Client: My target is a mycothiol-dependent maleylpyruvate isomerase metal-binding domain-containing protein from Micrococcales: MPYPCTVPLEESRPAFLEELACFHDAAQTLDDHTLLGPSHAHGWSRLDCLVHVRMGLQELLAGIPARVTAPPDTDAASYWAAWETTADSDPVPGILMTRRTASAYSRPRHALEHLGHVTAGLQHAVRDMPDTAVLFQGHVLSAGDLLATWAVELVVHHHDLHTAAPTTPPAPAAVVIGRRTVEALHENLPPTNDDLSLVLAGFGRRL

The starting nanobody is: DVQLVESGGGLVQPGGSLRLSCAASESISRFISMAWYRQGPGEQRELVAVIFSGGVAFYADSVKGRFTISRDNAKNMVYLLMSNLRPEDTAVYYCNRRRNDPWGQGTQVTVSS

Co-folded model of the target and the binder:
Amino acid sequence: MPYPCTVPLEESRPAFLEELACFHDAAQTLDDHTLLGPSHAHGWSRLDCLVHVRMGLQELLAGIPARVTAPPDTDAASYWAAWETTADSDPVPGILMTRRTASAYSRPRHALEHLGHVTAGLQHAVRDMPDTAVLFQGHVLSAGDLLATWAVELVVHHHDLHTAAPTTPPAPAAVVIGRRTVEALHENLPPTNDDLSLVLAGFGRRL
Amino acid sequence: DVQLVESGGGLVQPGGSLRLSCAASESISRFISMAWYRQGPGEQRELVAVIFSGGVAFYADSVKGRFTISRDNAKNMVYLLMSNLRPEDTAVYYCNRRRNDPWGQGTQVTVSS
Repeated sequence: MPYPCTVPLEESRPAFLEELACFHDAAQTLDDHTLLGPSHAHGWSRLDCLVHVRMGLQELLAGIPARVTAPPDTDAASYWAAWETTADSDPVPGILMTRRTASAYSRPRHALEHLGHVTAGLQHAVRDMPDTAVLFQGHVLSAGDLLATWAVELVVHHHDLHTAAPTTPPAPAAVVIGRRTVEALHENLPPTNDDLSLVLAGFGRRL
Repeated sequence: DVQLVESGGGLVQPGGSLRLSCAASESISRFISMAWYRQGPGEQRELVAVIFSGGVAFYADSVKGRFTISRDNAKNMVYLLMSNLRPEDTAVYYCNRRRNDPWGQGTQVTVSS
């Protein structure tokens, strides 16, 4: 069981919004040809990765209004620990589903335009989000912890989308949240001053 | 409950090498990380090395350059290759994945001339 990891909304809201903007700006530099190339995520092109992120951000946007009065049963670390115990080991159907979805665009840059519309809507929804728990993916999360988990998700896929250094790096405030998440998942980590490397390692990425 | 069984310890002279093994009762491919710890006589248990699911490893300063952690997901094994052993490496060595998981029996490493 991880250490408790509770992120207040006043911290995670700006961190999430900054990373959302950084992710979007970095993605917008990718042209059609580049988007058809490989990502750091096994089995995914950069376009597949982009579409995966867009679908997840739409799920978040649809979930924000699902406010509940029940006390949170999941925090920013236990969300990821629960995934470890319940995740299915076969990635192939998900890879193929994402690839089929990505192929529905007549050009890769239309996926960038779609991401832009979702990003704009989500920026408004998150700025206005009350500090109230939500039911999300079967979990009751505080608003702060919900945005903290998505800040981490964006940081990791920021890496996956760019095989070379991105023009806009991940937002430092989101990387700090990611570091706190990995530290809560593990009891005794060696010291390191490279927060992004630790975050990526903690979420299974090669460096 | 995952069970972890350590082996490969023994008596070795300074400068020698050993390879410790950690056998898991369940698939390790989904574990975020696996770690080796050690506890010397009269000391607290300390982290030696961590390997994450993507293969990235981190080490305590006292063992950097001498020890190598690795994982073989196909065999459900984690290893600690120890080189250039010193008397201060004498300890019971344990593997673990999370702080709240039960600790195994460990494997004794003794480095003496």

How does it sit, numbering each chain sequentially?

Consultant: Every structure and every shift in binding discussed here is computed rather than measured. The binder's CDR1 lies against target E84, H186 and nearby residues. Its CDR2 residues F52, V56 and F58 cover a largely nonpolar target patch around P190, L198 and A201. In CDR3, R98 forms a salt bridge with target E84. This design is our first reference, and any mutant that beats the reference replaces it.

Client: What does F to N at position 58 do?

Consultant: Computed binding goes down. Binder F58 rests on target P190, T192, L198 and A201, a surface that a small polar side chain probably covers poorly. The mutant has no reliable pose, so its contacts are unknown.

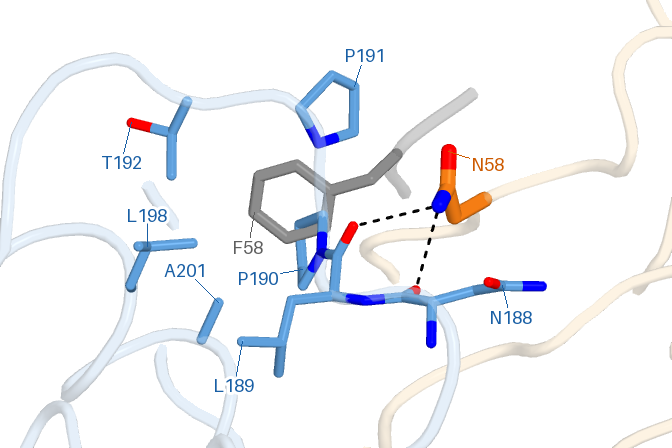
F to N at position 58 near target P190, L198 and A201, with the old side chain gray, the new one orange and target residues blue. Here and below, any dashes link polar atoms that lie close in one sampled model; the text counts only contacts that most of the models share.

Client: And I to M at position 32, with V to F at position 56?

Consultant: The pair comes out behind in the prediction. In the reference, I32 touches target E84, H186 and G202, while V56 meets target A201 and L207. The mutant cannot be placed with confidence, and neither swap can be blamed alone.

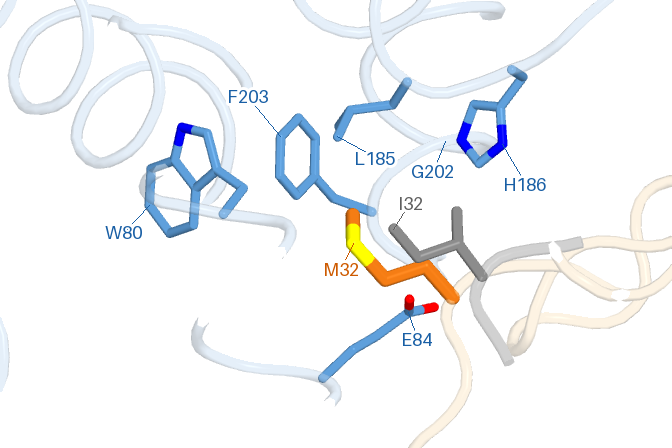
I to M at position 32, near target E84, H186 and G202.

Client: What about R to S at position 30?

Consultant: Predicted binding is essentially unchanged, so the reference keeps R30. This CDR1 arginine lies against target D88 and S89, whereas serine only grazes D88. Those contacts seem to contribute little in this design.

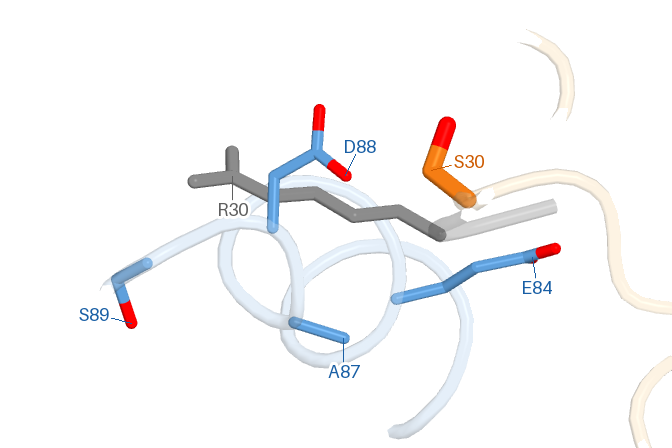
R to S at position 30, near target D88 and S89.

Client: How does F to N at position 52 fare?

Consultant: It is predicted to diminish binding. The phenylalanine sits against target H186, L198, A201 and G202. No dependable pose emerges with asparagine, but losing the ring's nonpolar surface is a plausible cost.

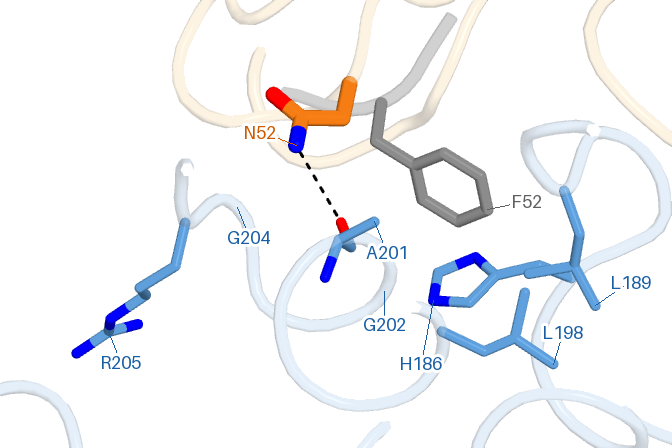
F to N at position 52, near target H186, L198 and A201.

Client: And F to W at position 52?

Consultant: That also comes out behind in the prediction, again with an uncertain pose. Being aromatic is evidently insufficient. Tryptophan may be too bulky for the space beside target H186 and A201.

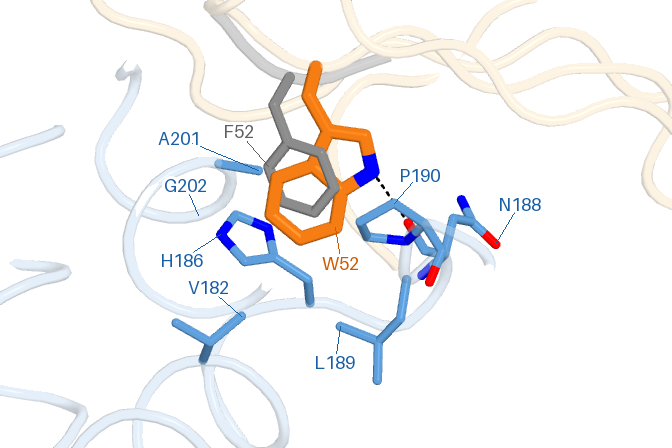
F to W at position 52, near target H186, P190 and A201.

Client: What happens with S to E at position 33?

Consultant: Computed binding goes up, and this mutant becomes the reference. The CDR1 serine hydrogen-bonds to target H186. Glutamate does too, and also bonds to target N188 and the backbone of E187 and N188. Its longer reach and carboxylate probably suit that loop's amide groups, outweighing some packing lost by binder I32 and R99.

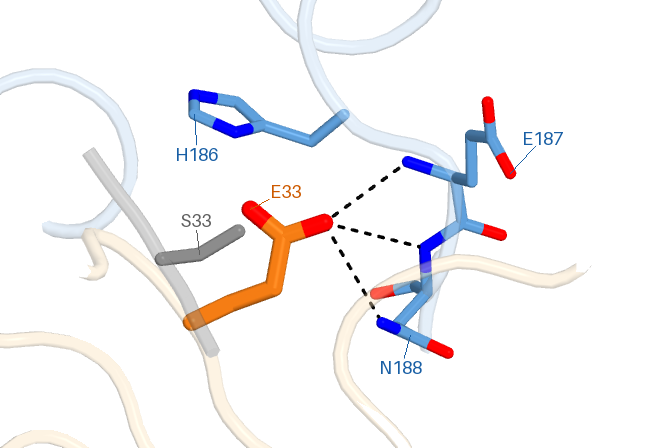
S to E at position 33, near target H186, E187 and N188.

Client: What about V to F at position 56, alone this time?

Consultant: It comes out ahead in the prediction and is carried forward. Valine touches target A201 and L207, while phenylalanine lies on target P190 and P191. Aromatic rings often stack well on proline, which may explain the gain. Elsewhere, binder R30 gains a hydrogen bond to the target's E84 backbone, and binder E33 loses its bond to target H186. The earlier pairing had M32 and lacked E33, so context appears to matter.

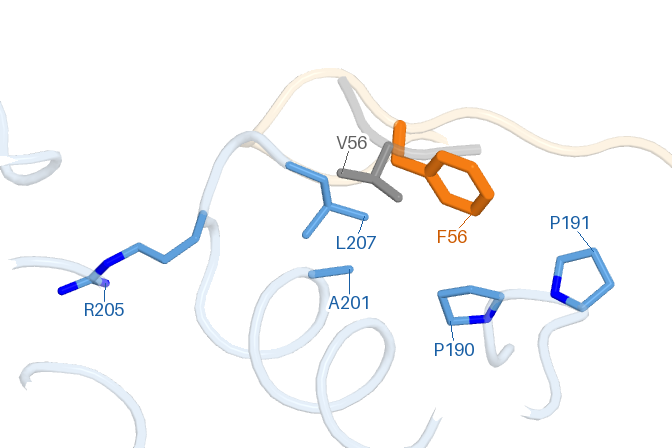
V to F at position 56, near target P190, P191 and A201.

Client: And I to Y at position 32?

Consultant: This swap is predicted to boost binding and joins the reference. Isoleucine contacts target H186, G202 and F203. Tyrosine spreads across target W80, E84, L185 and F203, hydrogen-bonds to the W80 backbone, and bonds to E84 through its own backbone. A broad ring likely fills this partly aromatic site better.

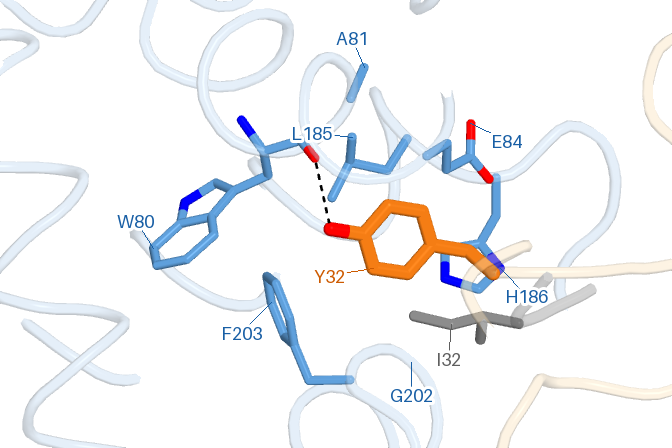
I to Y at position 32, near target W80, E84, L185 and F203.

Client: Next door, what does F to L at position 31 do?

Consultant: Computed binding goes down sharply, so F31 stays. Phenylalanine touches target E84, while leucine also reaches target W80 and F203 and makes a backbone bond to H186. Meanwhile, binder Y32 loses its hold on target W80. The loop seems to shift at tyrosine's expense, a reminder that one residue's added contacts need not help the whole interface.

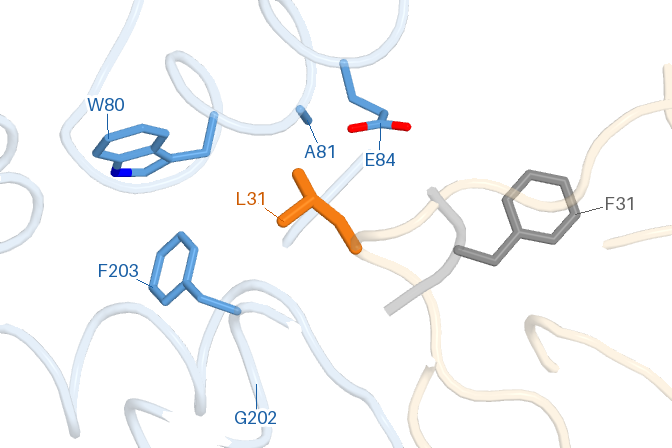
F to L at position 31, with the old binder laid onto the new pose, near target W80, E84 and F203.

Client: Suppose F to N at position 58 comes with R to I at position 99?

Consultant: That mutant comes out far behind in the prediction. In the reference, F58 covers target N188, L189 and P190, and R99 in CDR3 touches target E187. Removing both a ring and a positive charge near an acid could be costly, but there is no trustworthy pose to check, and the swaps' shares are unclear.

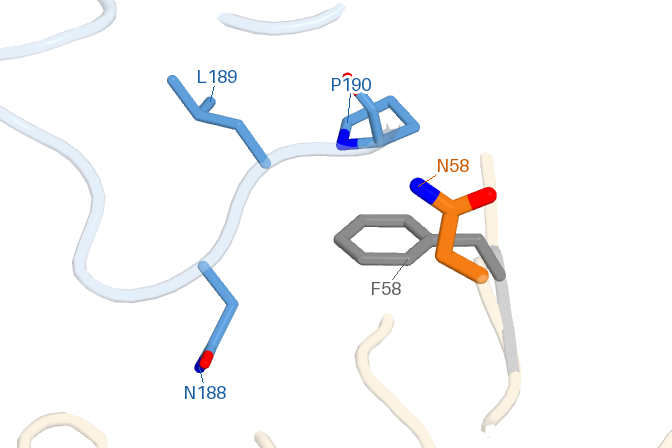
F to N at position 58, with the mutant laid onto the reference pose, near target N188, L189 and P190.

Client: How about Y to F at position 32, with S to R at position 53?

Consultant: Together they are predicted to boost binding, and both enter the reference. F32 gives up tyrosine's hydrogen bond to target W80 but keeps its packing and adds target W83 and H186. In CDR2, serine only brushes target F203 and G204, whereas arginine rests on target W83 and G204, despite the like charge of target R205 nearby. Binder S27 and R30 also gain hydrogen bonds to target S89 and T86, respectively. Wider contact may explain the gain, though neither swap earns separate credit.

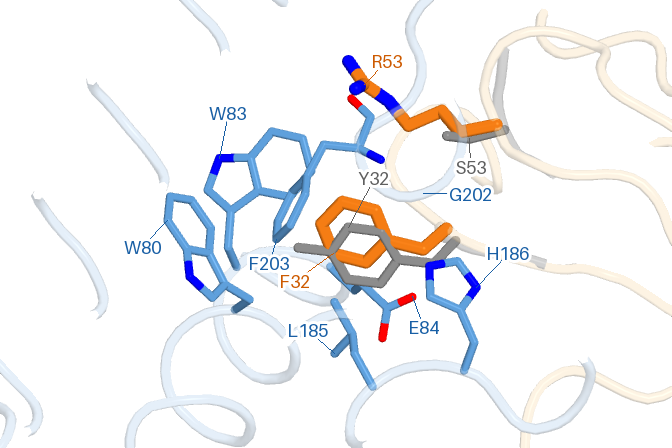
Y to F at position 32 and S to R at position 53, near target W80, W83, H186 and F203.

Client: What about F to L at both positions 52 and 58?

Consultant: Computed binding goes down. Binder F52 spans target H186, P190, A201 and G202, but its replacement meets only target L189. At position 58, leucine keeps target L189 and P190 and loses N188. Smaller nonpolar side chains seem to cover this surface less well, although the two effects cannot be separated.

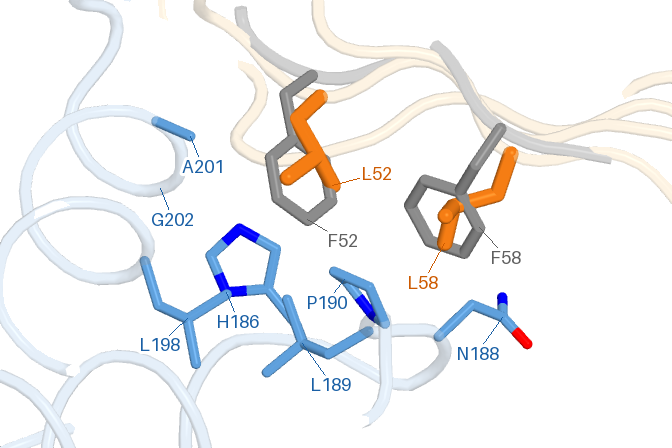
F to L at positions 52 and 58, near target H186, N188, L189 and P190.

Client: And R to D at position 99?

Consultant: The charge reversal is predicted to diminish binding. In the current reference, R99 forms a salt bridge with target E187. Aspartate puts a negative charge beside that acid, probably turning attraction into repulsion. Binder S27 and R30 lose hydrogen bonds too.

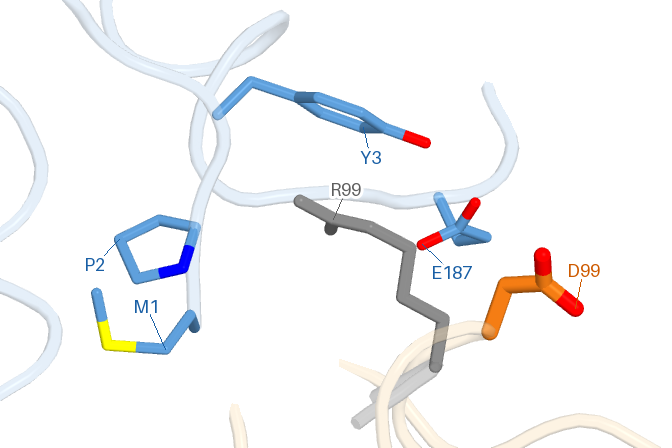
R to D at position 99, near target Y3 and E187.

Client: What does F to E at position 58 give?

Consultant: It comes out behind in the prediction. The ring's contacts with target N188, L189 and P190 give way to contact with target P191, and binder F52 slips off target A201 and G202. A carboxylate is likely a poor partner for this leucine and proline stretch.

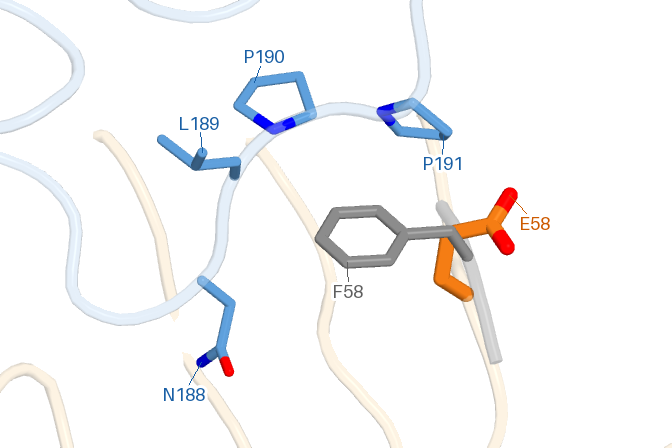
F to E at position 58, near target N188, L189, P190 and P191.

Client: And F to Y at position 58, with R to K at position 98?

Consultant: Computed binding goes down steeply. Tyrosine keeps target L189 and P190 but loses N188, and binder F52 leaves target P190 while gaining L189. Lysine retains arginine's salt bridge to target E84, its bond to the L185 backbone and its contact with E187. These modest changes do not explain so large a drop, and neither swap is tested alone.

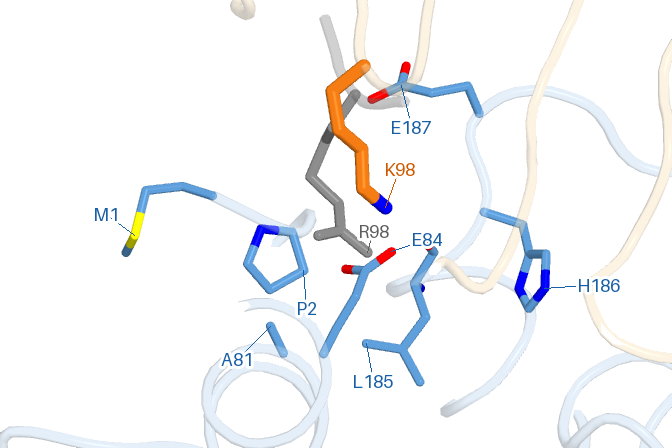
R to K at position 98, near target E84, L185 and E187.

Client: Which design is best overall?

Consultant: The one carrying E33, F56, F32 and R53. It comes out far ahead of the start in the prediction, with a confidently modelled interface. Its sequence is: DVQLVESGGGLVQPGGSLRLSCAASESISRFFEMAWYRQGPGEQRELVAVIFRGGFAFYADSVKGRFTISRDNAKNMVYLLMSNLRPEDTAVYYCNRRRNDPWGQGTQVTVSS

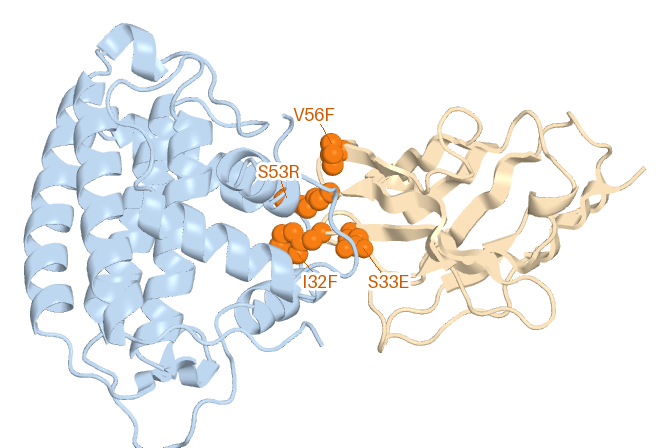
The whole final complex, with the target pale blue, the binder pale orange and side chains that differ from the start as orange spheres.

Client: So what does this target want from a binder?

Consultant: The predictions favor an aromatic ring at binder position 32, against target W80, L185 and F203, and glutamate at 33 to hydrogen-bond with the target's E187 and N188 loop. They favor phenylalanines at 52, 56 and 58 around target P190. The best design also sets binder R97 and R98 against target E84, and binder R99 against target E187. Its R53 is supported only alongside F32.

They argue against asparagine or tryptophan at 52, asparagine or glutamate at 58, leucine at 31 and aspartate at 99. Even conservative pairs, leucines at 52 and 58 or Y58 with K98, lower computed binding, so side-chain shape appears to matter alongside chemical class.